# Helix swaps in a 91-residue minibinder against an ATP synthase epsilon chain

A single aromatic side chain, a phenylalanine on a strand, stands out in a target site otherwise made of small greasy residues, acids and loop glycines. The target is the ATP synthase epsilon chain from Leptotrichiaceae, possibly one domain of it; in the enzyme, this subunit belongs to the rotating central stalk.

Target sequence: MAKSFNIEAITPSGVTFSTTAEFLKLRTVNGDIGIMADHMPLVTELSYGEMIVKQEKGEEVRYYIDGGFMEVNKERVLILGDEIIESSQIDIERAQREKEVEESKLSKLKEEEDIARANKKIQENLMKIKIGSR

That phenylalanine is F69. Around it lie strand residues including I10, V43, T44, E45, E71, N73, R76, L78 and L80, and loops that contribute P12, V15, P41, K74 and D82. Structures and outcomes alike are calculated here, and nothing has been measured in the laboratory.

Starting sequence of the binder: GETIKQRILRRADRLFRETEFRSQEDVFDAVRDFGRNNRRDRYQVLREISEEERERFLDDFHELMTTMVGVILGEATNDDVLRVVERIRRQ

Backbone model:
Amino acid sequence: MAKSFNIEAITPSGVTFSTTAEFLKLRTVNGDIGIMADHMPLVTELSYGEMIVKQEKGEEVRYYIDGGFMEVNKERVLILGDEIIESSQIDIERAQREKEVEESKLSKLKEEEDIARANKKIQENLMKIKIGSR
Amino acid sequence: GETIKQRILRRADRLFRETEFRSQEDVFDAVRDFGRNNRRDRYQVLREISEEERERFLDDFHELMTTMVGVILGEATNDDVLRVVERIRRQ
């Protein structure tokens, strides 16, 4: 029987989920990290990507997260993300359309910052499509 | 001079004393940015303090972040954050 810990995931819309988990894997700006019960305290910035939560009953749930902030302490794991979407809830057709809109903009953009922003949006939508197509 | 810990606390104080948040999204953005902007300084503090002080600092930072999250959720007020800041300063 694996030891568990609490996760609270929050977006601007409020609490996305609050659950008890045995394992959490997600991408930080320094690479992928796995969290289990009794993990040492940690504060880190998150990158966009897949977040995997293995719930206490053995169920594994996958999410798209667009980056954010994570705090790990003895009492719980806190995740702040601008967007956190369960894989089954990802609108793949919308992500495809948004990707195509950003791609069509690229050839017309001249400012380096605008090009970078468009490319980031393309990569985020590709990730959503990948995660949602599982 | 101002220590790195004092700088973190000043940023929290300024943010919650000087900002009139208009929406839950505004509070969320502020707290997220505070966490991101203080990540490097937090690591710097941990390298400079003793192991005995480390646990207290981590507990203090946890309480500060938890209280800020309470403001996001409507369970705490700006004054609750300011009170936590002041308590930590007096240690």

The binder meets the site with two helices, called helix 2 and helix 3. In the starting model, F28 of helix 2 sits among the target's I10, T11, P12, L80, G81 and D82. Further along that helix, R32 and R36 form salt bridges with the target's D82 and E45, while R39 and R42 rest on its T44 and V43. From helix 3, L58 lies on P41, F61 on V43, M65 on F69 and E71, V69 on L78, and L73 on I10 and V15. E55 pairs with K74, H62 hydrogen-bonds to E71 and N73, and T66 hydrogen-bonds to R76. Each design below is compared with the parent sequence, meaning the best one so far.

1. Design 1 makes one swap, E to D at position 55 in helix 3. Computed binding stays about level, and the parent sequence is kept. In the parent, E55 forms a salt bridge with the target's K74; D55 has no lasting contact with the target. Aspartate keeps the negative charge on a shorter side chain, which may be why the bridge is not held. Its loss appears to cost little in the prediction.

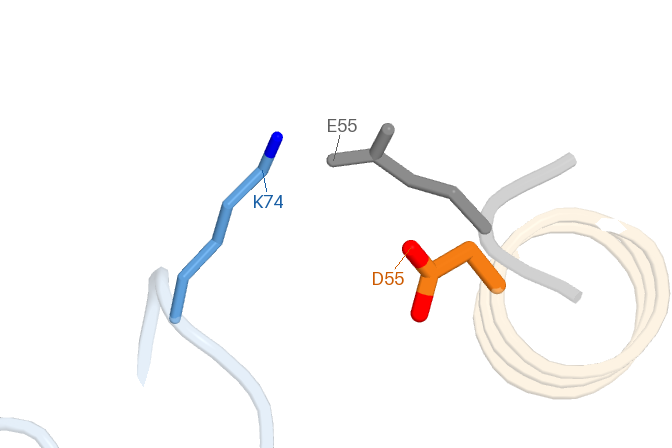
Close-up of E to D at position 55 near the target's K74, with the old side chain in gray, the new one in orange and the target's residue in blue. These views use one predicted model apiece and draw its polar contacts as dashes; the text follows the consensus of the predictions, so the two can differ.

2. Design 2 carries the swap L to F at position 73, toward the end of helix 3. It is expected to hurt binding, so the parent sequence stands. L73 lies against the target's I10 and V15, a small hydrophobic patch. The model cannot place F73 with confidence, so its contacts remain unknown. A likely reason is size: the phenylalanine ring is bulkier than leucine and may not fit the same space.

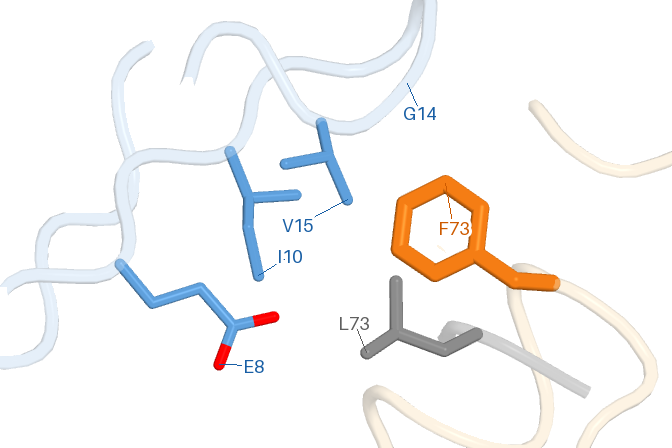
Close-up of L to F at position 73, with the target's E8, I10, G14 and V15.

3. Design 3 tests Y to W at position 43 in helix 2. The prediction shows no real change, and the parent sequence carries on. Neither Y43 nor W43 keeps a steady contact with the target, so trading one large aromatic for another probably alters little at the interface. The one difference is nearby, where the binder's R36 now also touches the target's G68, with no visible benefit to the computed result.

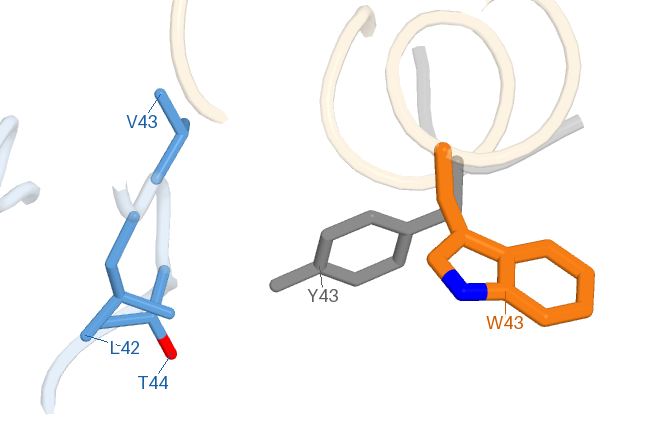
Close-up of Y to W at position 43, with the target's L42, V43 and T44.

4. Design 4 has the swap F to H at position 28 in helix 2. Computed binding goes down sharply, and the parent sequence is retained. F28 has the broadest contact of any binder residue in the starting model, reaching the target's I10, T11, P12, L80, G81 and D82. H28 has no reliably modelled position. Histidine is also a ring, but a smaller and more polar one, which probably suits the greasy I10 and L80 less well.

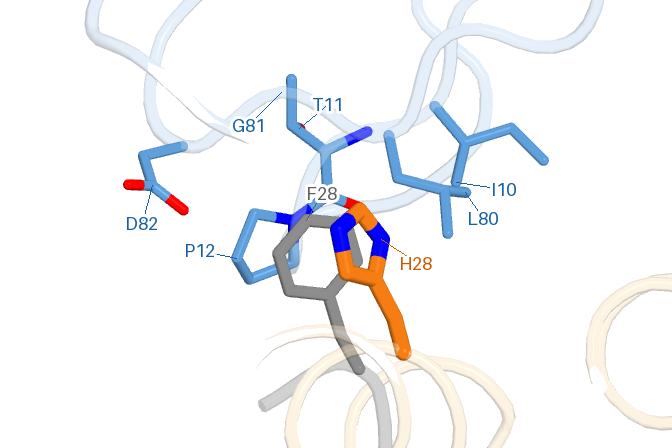
Close-up of F to H at position 28, with the target's I10, T11, P12, L80, G81 and D82.

5. Design 5 places K rather than F at position 28. This, too, is expected to hurt binding badly, and the parent sequence does not change. The aromatic contact with I10, P12, L80 and their neighbors is replaced by a lysine whose placement is uncertain. Lysine carries a positive charge, and burying that charge against hydrophobic residues is usually costly. The target's nearby D82 could in principle attract it, but the prediction shows no gain from this.

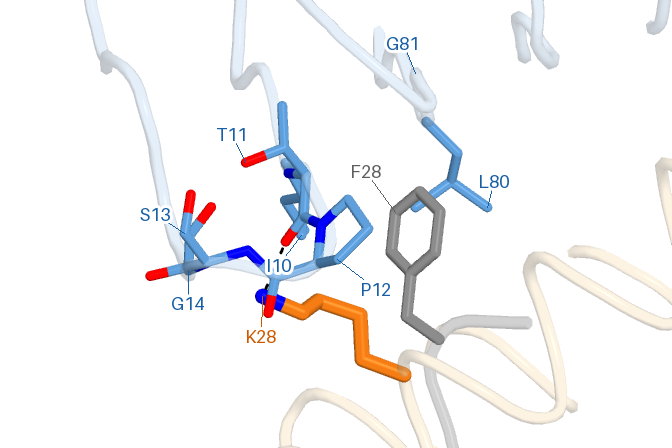
Close-up of F to K at position 28, with the target's I10, T11, P12, S13, G14, L80 and G81.

6. Design 6 makes the swap R to E at position 36 in helix 2. Computed binding goes down, and the parent sequence remains in place. R36 lies against the target's E45 and forms a salt bridge with it. E36 reverses the charge, and the model gives it no dependable position. The plainest inference is electrostatic: a glutamate here would meet another glutamate, so attraction would give way to repulsion.

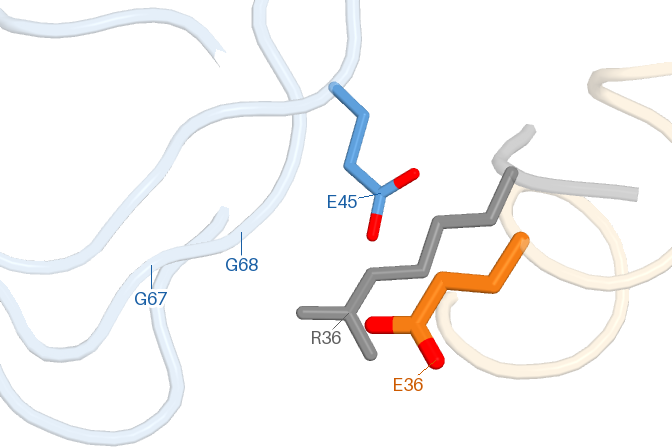
Close-up of R to E at position 36, with the target's E45, G67 and G68.

7. Design 7 returns to position 73, this time with L to W. The predicted loss is large, and the parent sequence is kept. Leucine's contacts with the target's I10 and V15 are known from the model, whereas those of W73 are not resolved. Tryptophan is larger still than the phenylalanine of design 2, and the predicted harm is greater. Both results fit a space beside I10 and V15 that has little room for a big ring.

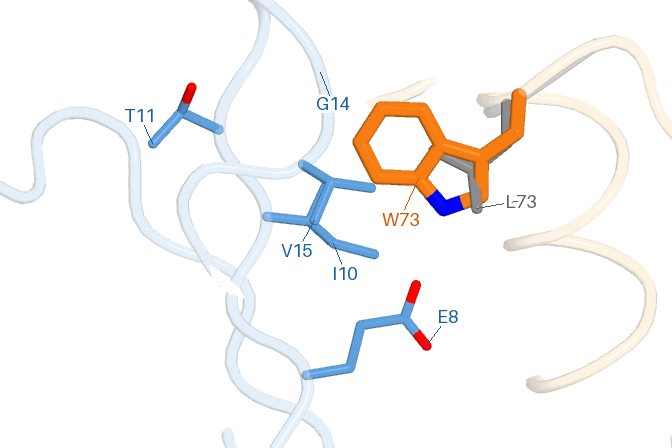
Close-up of L to W at position 73, the variant laid onto the earlier design's pose, with the target's E8, I10, T11, G14 and V15.

8. Design 8 changes M to N at position 65, midway along the binding face of helix 3. It is predicted to bind less well, leaving the parent sequence as it was. M65 rests on the target's F69 and E71. N65 cannot be positioned with confidence. Asparagine is shorter and more polar than methionine, so it probably makes a poorer partner for the aromatic F69.

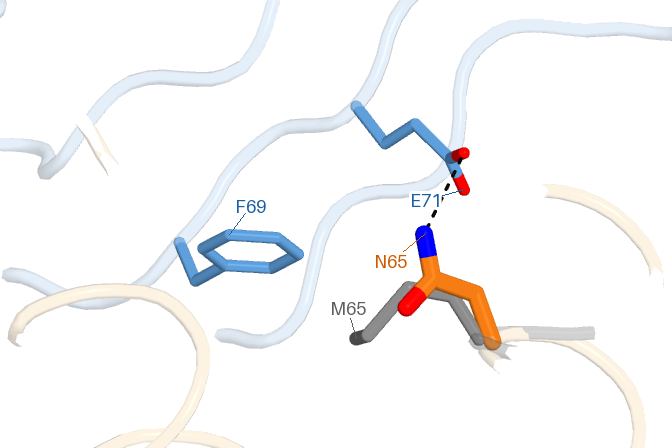
Close-up of M to N at position 65, with the target's F69 and E71.

9. Design 9 combines F to K at position 28, L to I at position 58 and L to I at position 73. Computed binding falls a long way, and the parent sequence holds. In the parent, F28 fills its patch around I10, P12 and L80, L58 lies on the target's P41, and L73 touches I10 and V15. None of the three new side chains has a trustworthy placement. Since F to K at position 28 is already very harmful alone in design 5, it may account for much of the drop. The two isoleucine swaps cannot be judged separately.

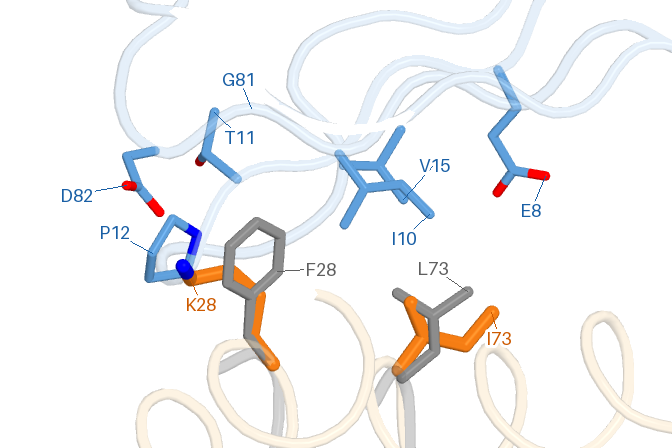
Close-up of F to K at position 28 and L to I at position 73, the variant laid onto the earlier design's pose, with the target's E8, I10, T11, P12, V15, G81 and D82.

10. Design 10 substitutes I for F at position 28. Binding is again expected to suffer heavily, and the parent sequence persists. Isoleucine is hydrophobic, as the target's I10 and L80 are, yet I28 has no settled position in the model. Greasiness alone therefore does not seem to be enough. What isoleucine lacks is the size and flat aromatic face of phenylalanine, and that is the probable difference.

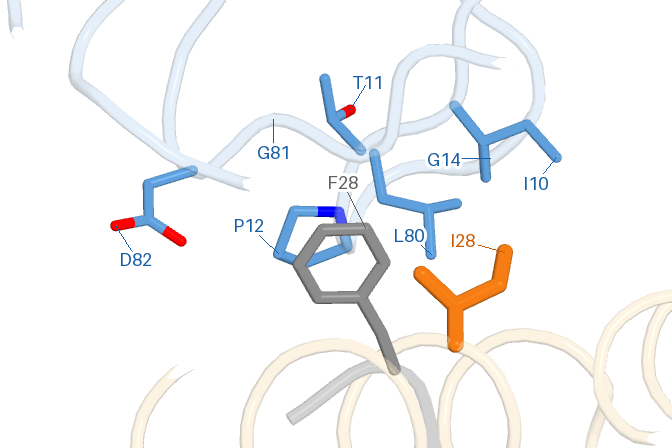
Close-up of F to I at position 28, with the target's I10, T11, P12, G14, L80, G81 and D82.

11. Design 11 puts N in place of F at position 28. The computed effect is a large loss, and the parent sequence is unaltered. Phenylalanine's wide contact with the target, from I10 through P12 to L80, G81 and D82, gives way to a side chain the model leaves uncertain. Asparagine is small and polar, so it can offer these residues little hydrophobic surface.

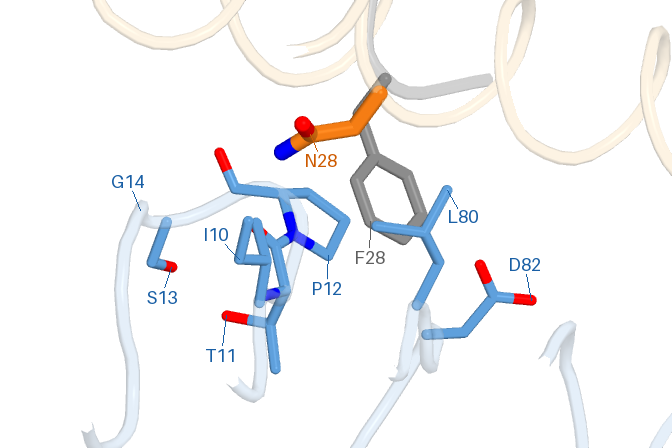
Close-up of F to N at position 28, the variant laid onto the earlier design's pose, with the target's I10, T11, P12, S13, G14, L80 and D82.

12. Design 12 introduces H to Q at position 62 in helix 3. Computed binding goes up, and this design becomes the parent sequence. H62 hydrogen-bonds to the target's E71 and N73; Q62 instead hydrogen-bonds to N73 and E75 and lies against both. Elsewhere, the binder's R42 forms a salt bridge with E71, its Q24 hydrogen-bonds to the backbone of S13, and its Y43 touches the target's V43. Glutamine's polar amide suits a polar strand edge, and this probably contributes, though the contacts gained elsewhere may matter as much.

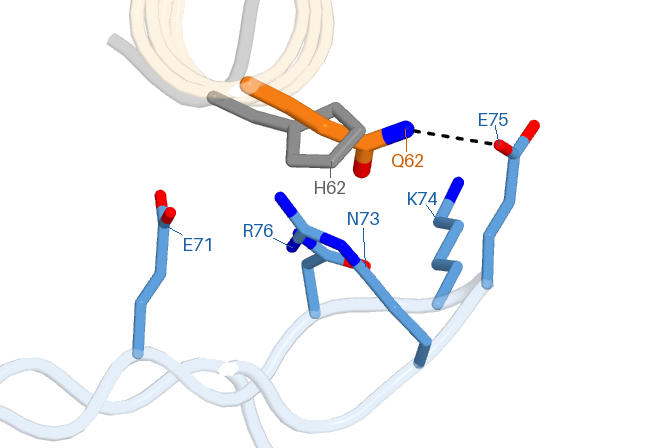
Close-up of H to Q at position 62, with the target's E71, N73, K74, E75 and R76.

13. Design 13 brings three swaps together: R to Q at position 36, E to Q at position 55 and L to A at position 73. They are expected to hurt binding severely, and the parent sequence from design 12 remains. In that parent, R36 touches the target's G68 and pairs with D82, E55 pairs with K74, and L73 lies on V15. The model is unsure of all three replacements. Two charges and much of a hydrophobic side chain disappear at once, which plausibly explains the direction of the result but not how much each swap contributes.

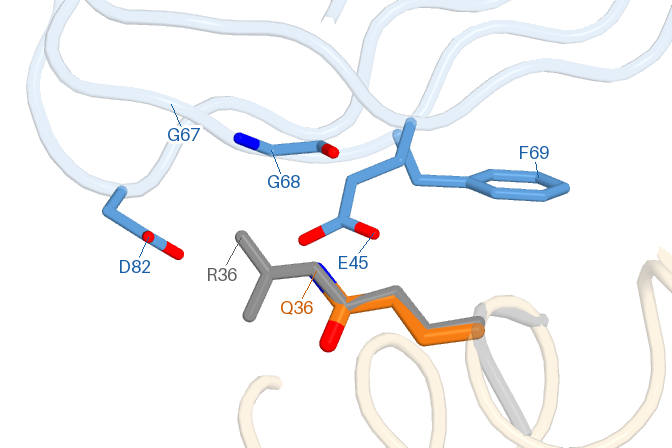
Close-up of R to Q at position 36, the variant laid onto the earlier design's pose, with the target's E45, G67, G68, F69 and D82.

14. Design 14 makes the swap Q to E at position 44 in helix 2. Computed binding goes down, so the parent sequence is not replaced. Neither Q44 nor E44 has a steady contact with the target. The only recorded loss is distant, where the binder's Q24 no longer hydrogen-bonds to the backbone of S13. The contacts do not really explain the result. The added negative charge may be unwelcome near a site rich in acids, but this is only a tentative reading.

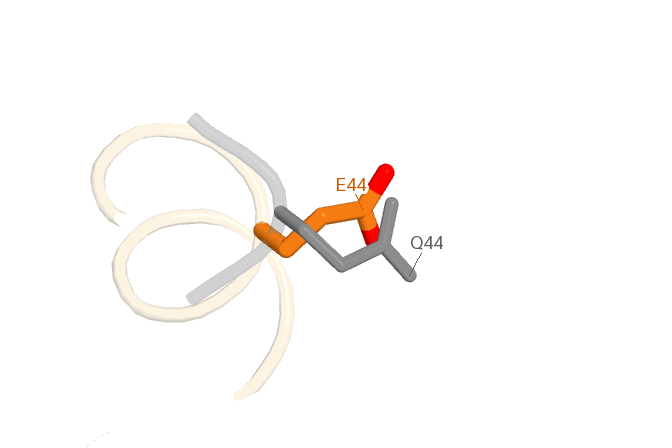
Close-up of Q to E at position 44, where no target residue is close enough to be drawn.

15. Design 15 joins Y to I at position 43, L to W at position 58 and T to E at position 66. The combination is predicted to weaken binding, and the parent sequence stays. I43 loses the tyrosine's contact with the target's V43 and its hydrogen bond to that residue's backbone. W58 keeps P41 and adds the target's L42 and V43. E66 has only a slight contact with R76, where T66 had a hydrogen bond. Q24 also loses its bond to the backbone of S13. The wider reach of W58 evidently does not offset the rest, but no single swap can be blamed.

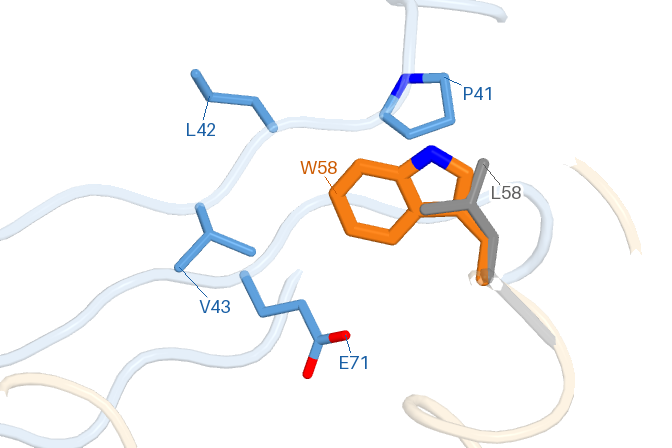
Close-up of L to W at position 58, with the target's P41, L42, V43 and E71.

16. Design 16 unites R to E at position 39, Q to S at position 62 and L to F at position 73. Computed binding drops steeply, and the parent sequence endures. R39 touches the target's V43 and T44 and hydrogen-bonds to the backbone of V43; Q62 bonds to N73 and E75; L73 lies on V15. All three new side chains are left without a confident placement. The phenylalanine at position 73 was already unfavorable alone in design 2, so it may add to the loss, but the shares of the other two are unknown.

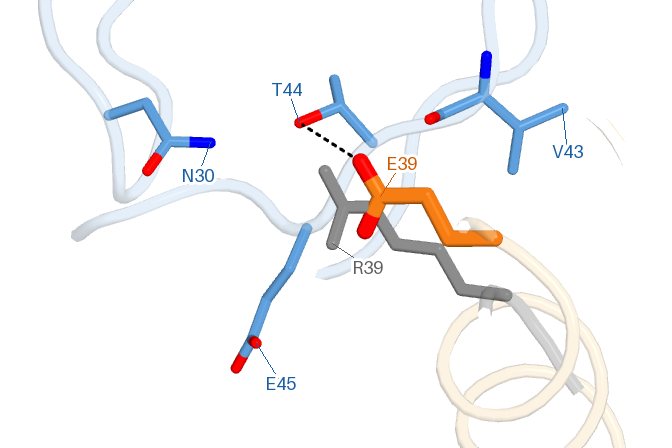
Close-up of R to E at position 39, with the target's N30, V43, T44 and E45.

17. Design 17 has a single swap, R to I at position 39 in helix 2. It is expected to help binding greatly, and it becomes the parent sequence. R39 touches the target's V43 and T44 and hydrogen-bonds to the backbone of V43. I39 gives up that bond but lies against V43, T44, E45 and F69. An uncharged, hydrophobic side chain probably matches V43 and F69 better than arginine does. The gain comes even though the binder's R42 loses its contact with the target's V43.

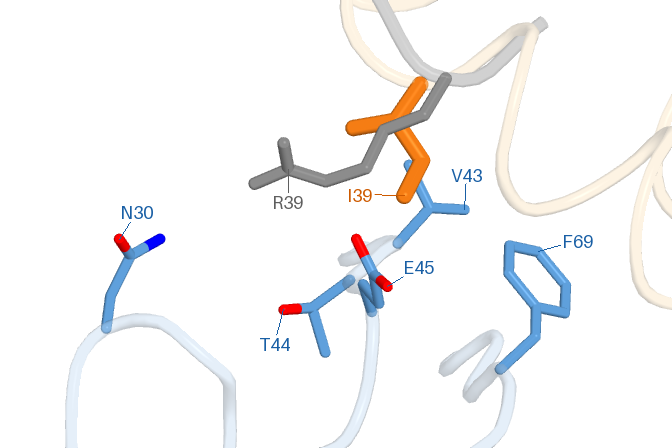
Close-up of R to I at position 39, with the target's N30, V43, T44, E45 and F69.

18. Design 18 swaps I to Q at the same position, 39. Computed binding goes down by a large margin, and design 17 remains the parent sequence. Q39 still touches the target's V43 and T44, and its side chain hydrogen-bonds to the backbone of E45, but the contact with F69 is gone. The inference is that a polar side chain is a poor exchange for a hydrophobic one here, even when it finds a hydrogen bond.

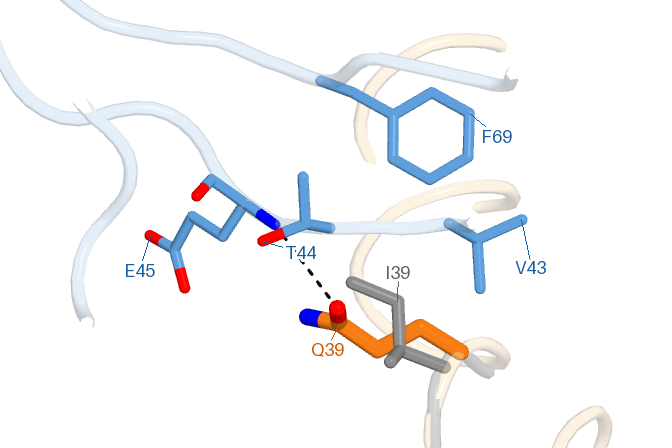
Close-up of I to Q at position 39, with the target's V43, T44, E45 and F69.

19. Design 19 applies R to Y at position 42, R to E at position 47 and Q to H at position 62. Together they are expected to help binding, and this design becomes the parent sequence. R42 gives up its salt bridge with the target's E71, and Y42 instead lies on the target's L42 and V43. Position 47 has no steady contact before or after. Q62 hydrogen-bonds to N73, while H62 has no such bond but touches N73, E75 and R76. Nearby, the binder's F61 now touches E71 and its M65 reaches L78. Tyrosine's aromatic ring may suit the hydrophobic L42 and V43, but the three swaps were not separated.

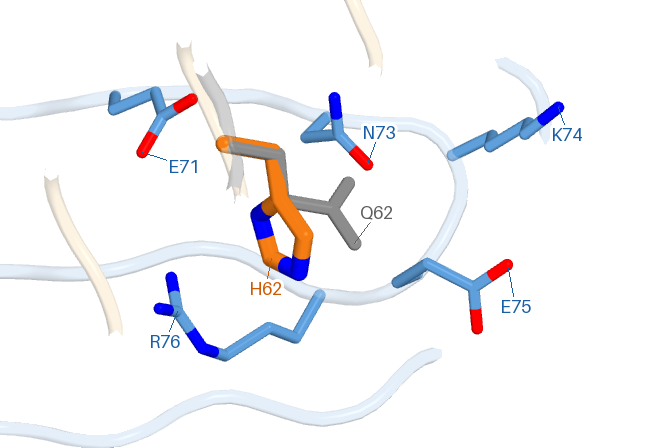
Close-up of Q to H at position 62, with the target's E71, N73, K74, E75 and R76.

The best design overall is design 19, whose computed binding is far above that of the starting sequence. It differs from the start at three positions, with I39, Y42 and E47; position 62 is histidine once more.

Final sequence of the binder: GETIKQRILRRADRLFRETEFRSQEDVFDAVRDFGRNNIRDYYQVLEEISEEERERFLDDFHELMTTMVGVILGEATNDDVLRVVERIRRQ

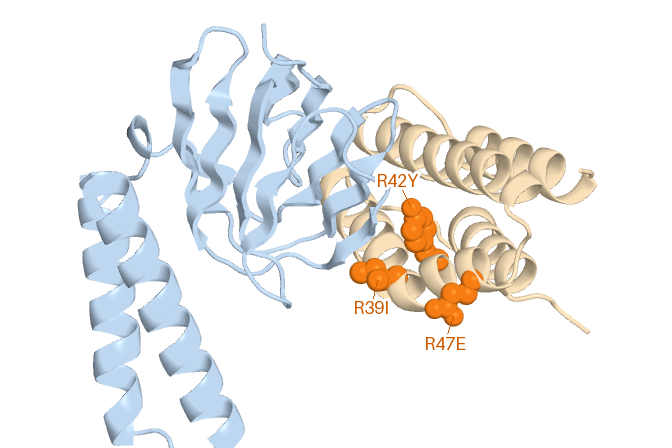
The whole final complex, with the target in pale blue, the binder in pale orange, and the side chains that differ from the start as orange spheres.

What this target wants from a binder, as far as the predictions go, is a hydrophobic core with well-placed charges around it. Position 28 is the clearest case. The predictions favor phenylalanine against I10, P12 and L80, and histidine, lysine, isoleucine and asparagine are each far worse there when tried alone. Position 39 favors a hydrophobic side chain facing the target's V43 and F69: isoleucine is far better than arginine, and glutamine is far worse than isoleucine.

On helix 3, position 73 favors leucine near V15. Phenylalanine is worse and tryptophan much worse, so large rings are best avoided; isoleucine and alanine were tried only alongside other swaps, and their own effects are unknown. Position 65 favors methionine over asparagine against F69. Leucine at position 58 lies on P41 throughout the kept designs, but its replacements were never tested alone.

Charge matters at the edges. Position 36 favors a positive side chain near the target's E45 and D82, and glutamate there is predicted to hurt. R32 also pairs with D82 in the final model, though it was never changed. The negative charge at position 55 faces K74, yet shortening it to aspartate makes little difference. A new negative charge at position 44 is best avoided, although the contacts do not show why.

Some positions depend on their surroundings. At position 62, glutamine is favored over histidine in the starting sequence, yet histidine returns in the best design together with Y42 and E47, so neither residue is a fixed rule. Tyrosine at position 42 looks promising against the target's L42 and V43, but its share of the gain remains unproven even within the predictions.